Student: The target is UPF0201 protein Msed_1787 from Metallosphaera sedula: MTRIVVTAEIRPSEDEDKVKVAVANFFSFKSSKVEEGKYRLFVAESDTLSSLSKFHRVLREERILDAARKYLRRGIEGDRLTFMIHKQAAYVGKITFVDSENESPLGPITYTVFHRDLEAVVDWLAPRTSRGRPLWDNPMPED

The starting minibinder is: MKYEDLSEKEKKIIDKFAEELHEFLKKKEKEYKKEDPEAKGYEILTPEEIAEKFAEKNGTLLVNR

A model of the two together, with the target as the first chain:
């Protein structure tokens, strides 16, 4: 069962609609909500890998597949894949991975992916390359 | 809203975030090129370009002090 959850804090000085744009730039979610907490949390969800099609395309446009693969593979733990990208960079249209929440002012965008074959998901998003080109065009895994 | 329409305090906040993002993107570009020396699709926005995007009506992100 595919489940993708993407979250971003909405800090007091931030415009909620702009946080949604930052998330939407790389994730075509089907539903969303705002949860209360220390900071309001925008939570976007999808049940299909196709919701990451923009993320998949932009990784190739930026030509960062080898770097992305490193971050994504390190994010696989047990039944989920978790990784973070810079929220302000995402707002301006750039996928930029971060190692910790502190690297992204006002918090990062955090992705959590559940899938029966997370290795296949990573191979689809960020295959190994030769000279910046994917060795194969792995198909999108089944949901 | 344009950058020039901001107060001096707002400009200082936006300039700080824009410079920090610019420096972060430069650092990440160097990191990415170590993994893929032929990386190309990544363009570093100037601090001025970032500041203008942050200042746009409904587009700015401000840090609450």
């Amino acid at each position: 069962m595919t489940r993708i959850v993407v979250t971003a804090e909405i800090r007091p000085s931030e415009d909620e609609d702009k946080v949604k744009v930052a998330v939407a730039n790389f994730f075509s979610f089907k539903s969303s909500k705002v949860e209360e907490g220390k900071y309001r949390l925008f939570v976007a969800e999808s049940d299909t890998l196709s919701s990451l099609s923009k993320f998949h395309r932009v990784l190739r446009e930026e030509r960062i597949l080898d770097a992305a693969r490193k971050y994504l593979r390190r994010g696989i733990e047990g039944d989920r894949l978790t990784f973070m990208i810079h929220k302000q960079a995402a707002y301006v249209g750039k996928i930029t991975f971060v190692d910790s929440e502190n690297e992204s002012p006002l918090g990062p965008i955090t992705y959590t992916v559940f899938h029966r074959d997370l290795e296949a998901v990573v191979d689809w998003l960020a295959p190994r390359t030769s000279r910046g080109r994917p060795l194969w065009d792995n198909p999108m895994p089944e949901d | 809203m344009k950058y020039e329409d901001l107060s001096e305090k707002e400009k200082k906040i936006i300039d700080k975030f824009a410079e920090e993002l610019h420096e972060f993107l430069k650092k990440k570009e160097k990191e990415y090129k170590k993994e893929d020396p032929e990386a190309k699709g990544y363009e570093i926005l100037t601090p001025e370009e970032i500041a203008e995007k942050f200042a746009e009506k409904n587009g700015t992100l401000l840090v609450n002090r």

Every structure and binding outcome here comes from computation rather than experiment.

Is the K57→Y design predicted to bind more strongly than this starting baseline?

Tutor: No, about equally. In the binder's second helix, K57 only grazes target K18. The tyrosine rests against target Y91, but contacts with target Q88 disappear elsewhere, perhaps cancelling the gain. The baseline stays.

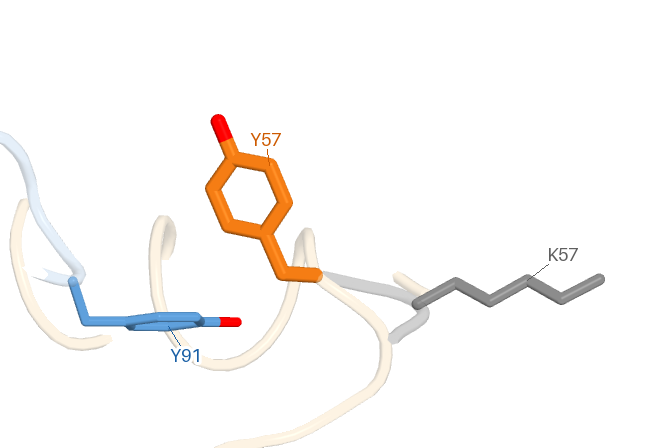
K57→Y beside target Y91, with the old side chain gray, the new one orange and target residues blue. These views use one predicted model apiece and draw its polar contacts as dashes; the description keeps to bonds found in a majority of the models.

Student: Are L21→Y, F24→E and L25→T together predicted to strengthen or weaken binding?

Tutor: To weaken it greatly, leaving no reliable placement. In the baseline's first helix, L21 meets target A89, F24 lies against target H86, T96, V98 and E103, and L25 is marginal. Putting a charge where that ring sits is probably costly, though no substitution is isolated.

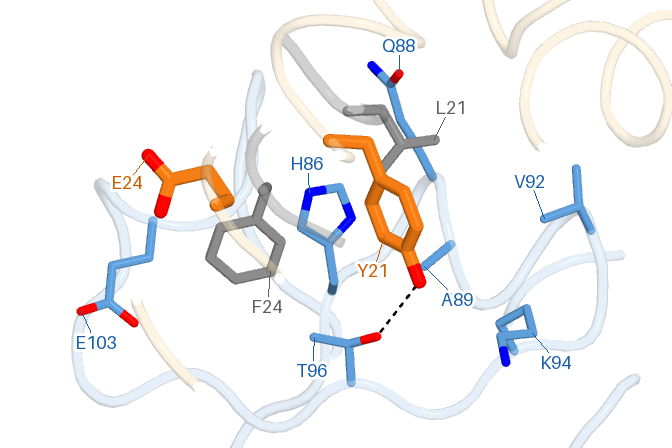
L21→Y and F24→E with target H86, A89, T96 and E103.

Student: Does Y42→K disrupt the modelled association?

Tutor: No, it is essentially unaffected. This loop tyrosine skims target E62, K94 and T96. Lysine lies along the target's acidic E61 and E62, making a backbone hydrogen bond with E62, but binder E31 loses its bond to target Y71. The trade appears even, and Y42 stays.

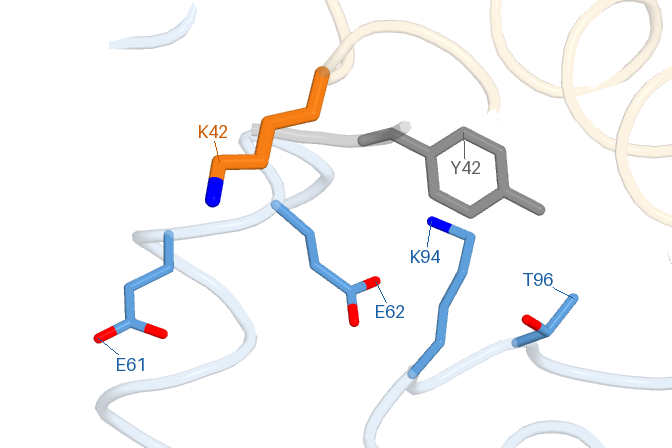
Y42→K with target E61, E62, K94 and T96.

Student: Is the predicted interaction likely to be reinforced by K53→F?

Tutor: No, likely undermined. K53, in the second helix, leans on target V92, and with phenylalanine the binder's position becomes uncertain. A rigid ring may fit less well there than lysine's flexible chain.

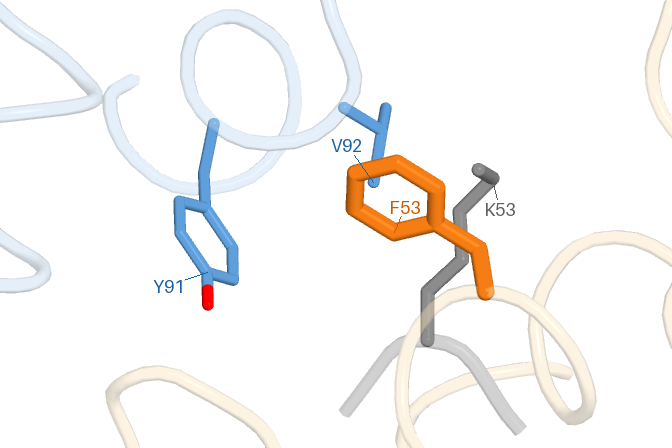
K53→F with target Y91 and V92.

Student: Is predicted binding worse or better with Y32→N, D36→L and E43→S?

Tutor: Far worse, with no dependable docking. First-helix Y32 covers target I64 and A67 and hydrogen-bonds to the target's F97 backbone, a reach asparagine probably lacks. In the loop, D36 sits near the like-charged target D66, and E43 brushes target K94. Any relief of repulsion fails to rescue the combination.

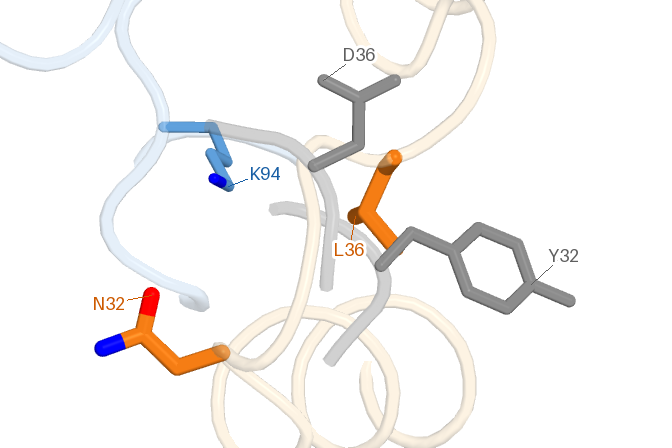
Y32→N and D36→L with target K94.

Student: Is L21→T with E38→Q a predicted upgrade?

Tutor: No, more of a sidegrade, so neither is kept. Threonine retains leucine's contact with target A89 and adds Q88. Loop residue 38 exchanges a salt bridge to target R131 for contact with target R63, suggesting that bridge is dispensable.

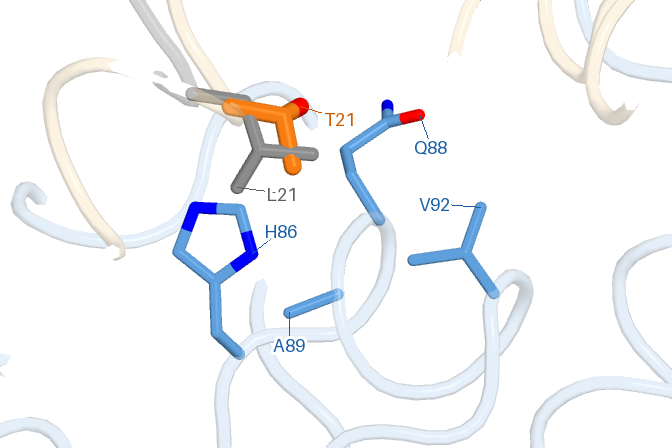
L21→T with target H86, Q88, A89 and V92.

Student: Is the L61→Y design expected to bind more strongly than the baseline?

Tutor: Yes, more strongly, and it becomes the baseline. The loop leucine touches target E14, K18 and Q88. Tyrosine keeps these, reaches target Y91, and hydrogen-bonds to target E14 and, backbone to backbone, D15. A ring with a polar tip seems to suit this mixed charged and aromatic surface.

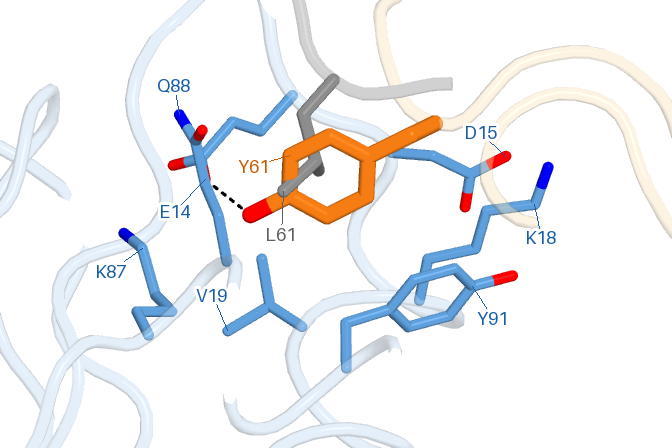
L61→Y with target E14, D15, K18, Q88 and Y91.

Student: Are E31→K, K33→L and Y61→L predicted to strengthen or weaken binding?

Tutor: To weaken it sharply, and no convincing complex forms. In the first helix, E31 hydrogen-bonds to target Y71, while K33 has no steady partner. Reverting position 61 gives up the tyrosine's gains, but the starting design docks with leucine there, so the helix substitutions probably contribute.

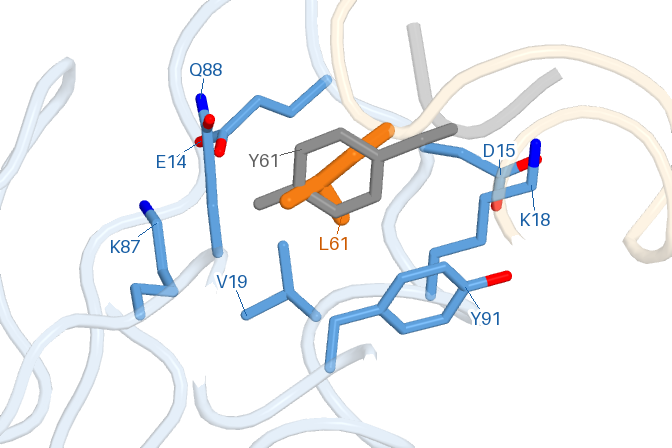
Y61→L with target E14, D15, K18, Q88 and Y91.

Student: Do F24→T, E31→M and V63→H disrupt the computed association?

Tutor: Yes, probably, so the baseline stands. Threonine hardly reaches target H86 and loses the ring's contacts with target T96 and V98. Methionine loses the hydrogen bond to target Y71. In the binder's tail, histidine keeps valine's backbone bond to target S13 but covers less surface. Any of these could matter.

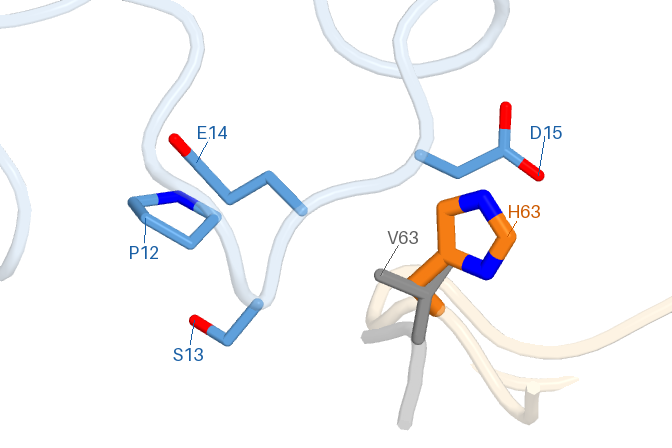
V63→H with target P12, S13, E14 and D15.

Student: Is the modelled interaction likely to be reinforced by T60→L?

Tutor: No, likely left as is. Loop T60 only skims target D15 and K18. Leucine settles against target K18 and Y91 with a backbone bond to D15, but binder E35 and D36 lose contacts around target D66, possibly offsetting that. T60 stays.

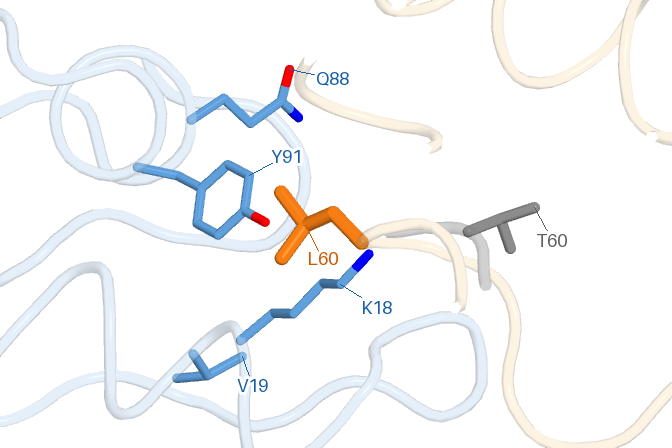
T60→L with target K18, V19, Q88 and Y91.

Student: Is predicted binding worse or better with K57→Y and T60→P?

Tutor: Much worse. Y57 replaces lysine's backbone bond to target K18 with packing against K18 and Y91 and a hydrogen bond to target E14. Proline, like threonine, makes little contact. Binder F54 loses its hold on target Y91 and V92, but the contacts don't clearly explain so large a drop.

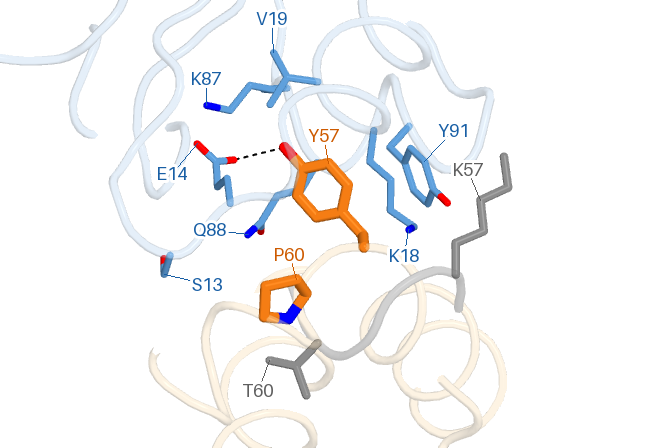
K57→Y and T60→P with target S13, E14, K18 and Y91.

Student: Do K28→T, E43→Y and N64→M make a predicted upgrade?

Tutor: No, a steep downgrade, without a trustworthy bound arrangement. First-helix K28 lies across target T96 and hydrogen-bonds to target Y71 and the F97 backbone. Loop residues E43 and N64 merely brush target K94 and S13, respectively. Shortening K28 is therefore the likeliest cause, though it isn't tested alone.

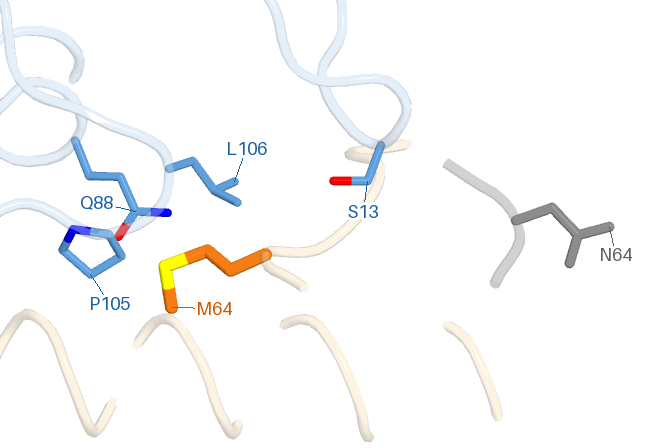
N64→M with target S13, Q88, P105 and L106.

Student: Is the design with Y32→W, A39→Y and T60→Q predicted to be a stronger binder than the baseline?

Tutor: No, far weaker, and its placement is unresolved. Tryptophan lacks the hydroxyl that Y32 offers the target's F97 backbone. Loop A39 sits at the edge of target E62, R63 and I64, so two larger rings may crowd that region. T60's contacts are slight, but the effects can't be separated.

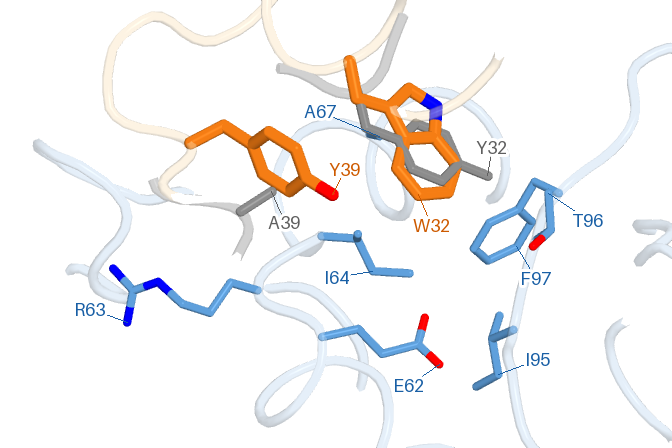
Y32→W and A39→Y with target E62, R63, I64, A67 and F97.

Student: Are K57→Y and N58→Y predicted to strengthen or weaken binding?

Tutor: To strengthen it, and both join the baseline. These second-helix positions start with just a backbone bond to target K18 and faint contacts. Now Y57 lies against target E14, K18, Q88 and Y91, hydrogen-bonding to E14, while Y58 reaches target S13 and L106 and hydrogen-bonds to Q88. Since earlier designs with K57→Y bring no gain, Y58 or the pairing may be responsible.

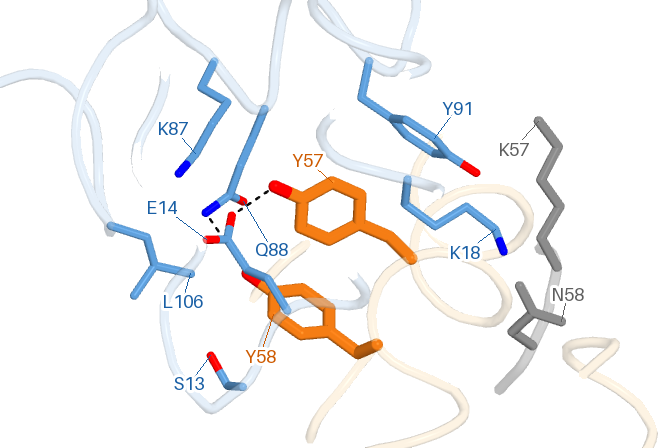
K57→Y and N58→Y with target S13, E14, K18, Q88, Y91 and L106.

Student: Does T60→P disrupt the predicted association?

Tutor: No, it is about the same, and T60 stays. Threonine now hydrogen-bonds to target D15. Proline has no steady partner, but binder G41 and Y42 gain bonds to target E62. Proline's effect beside Y57 seems to depend on context, perhaps because Y58 now anchors this end.

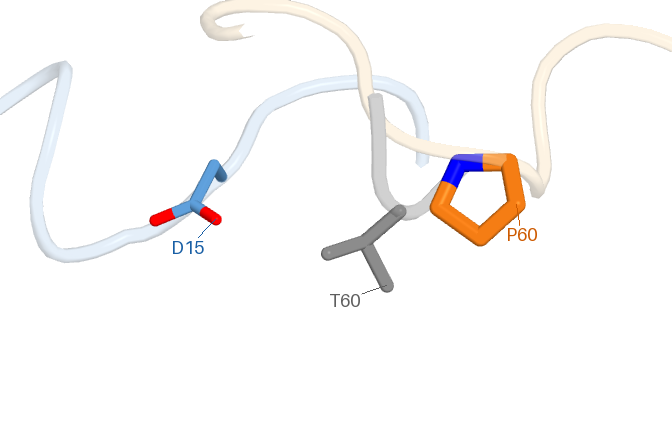
T60→P with target D15.

Student: Is the computed interaction likely to be reinforced by K9→E, L45→P and E56→D?

Tutor: Yes, likely reinforced, and all three are kept. First-helix position 9 has no lasting contact either way, and loop position 45 shifts from target V92 to K94. In the second helix, E56 scarcely meets target K18 and Y91, whereas the shorter aspartate forms a salt bridge and backbone hydrogen bond with K18 and a hydrogen bond with Y91. That is a plausible source of the gain, but it isn't isolated.

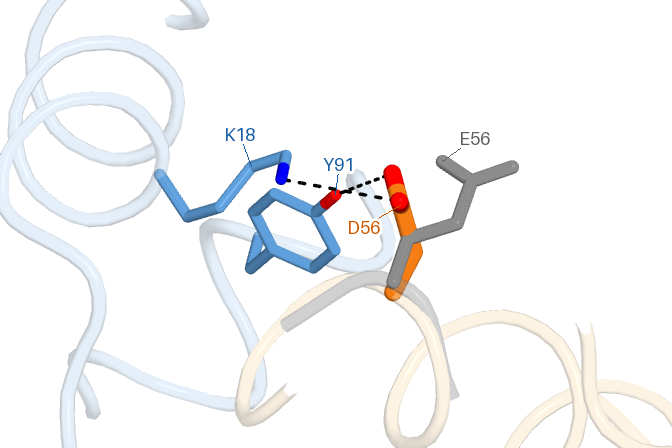
E56→D with target K18 and Y91.

Student: Which design is best overall?

Tutor: This one, carrying K9→E, L45→P, E56→D, K57→Y, N58→Y and L61→Y, is predicted to bind far better than the start: MKYEDLSEEEKKIIDKFAEELHEFLKKKEKEYKKEDPEAKGYEIPTPEEIAEKFADYYGTYLVNR

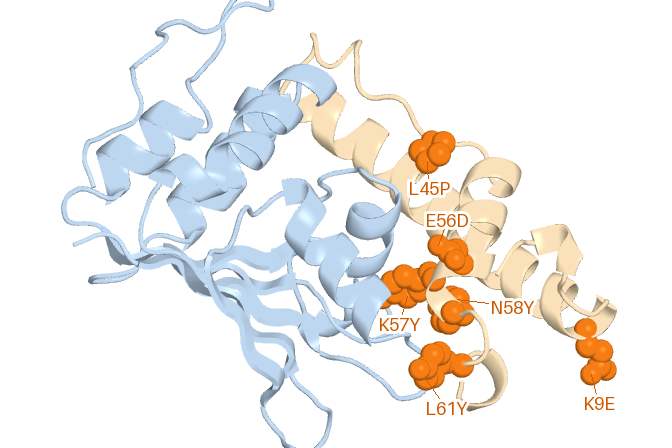
The whole final complex, with the target pale blue, the binder pale orange and side chains that differ from the start as orange spheres.

Student: What does this target want from a binder?

Tutor: Along the first helix, the predictions favor an aromatic ring at 24 against target H86, T96 and V98, a long lysine at 28 and a glutamate at 31 bonding to target Y71, and a tyrosine at 32 linking target I64 and A67 to the F97 backbone.

Around the end of the second helix, they favor side chains that both pack and hydrogen-bond: tyrosines at 57 and 58 facing target S13, E14, Q88 and Y91, alongside a short acid at 56 for target K18. Tyrosine at 61 helps when introduced, though it ends up touching only target S13.

Binder positions 38 and 42 tolerate the polar replacements tried, and extra contacts at one position don't guarantee a gain. The predictions argue against phenylalanine at 53, against pairing P60 with Y57 without Y58, and against shrinking or enlarging the first-helix anchors, although that last warning rests on combined substitutions.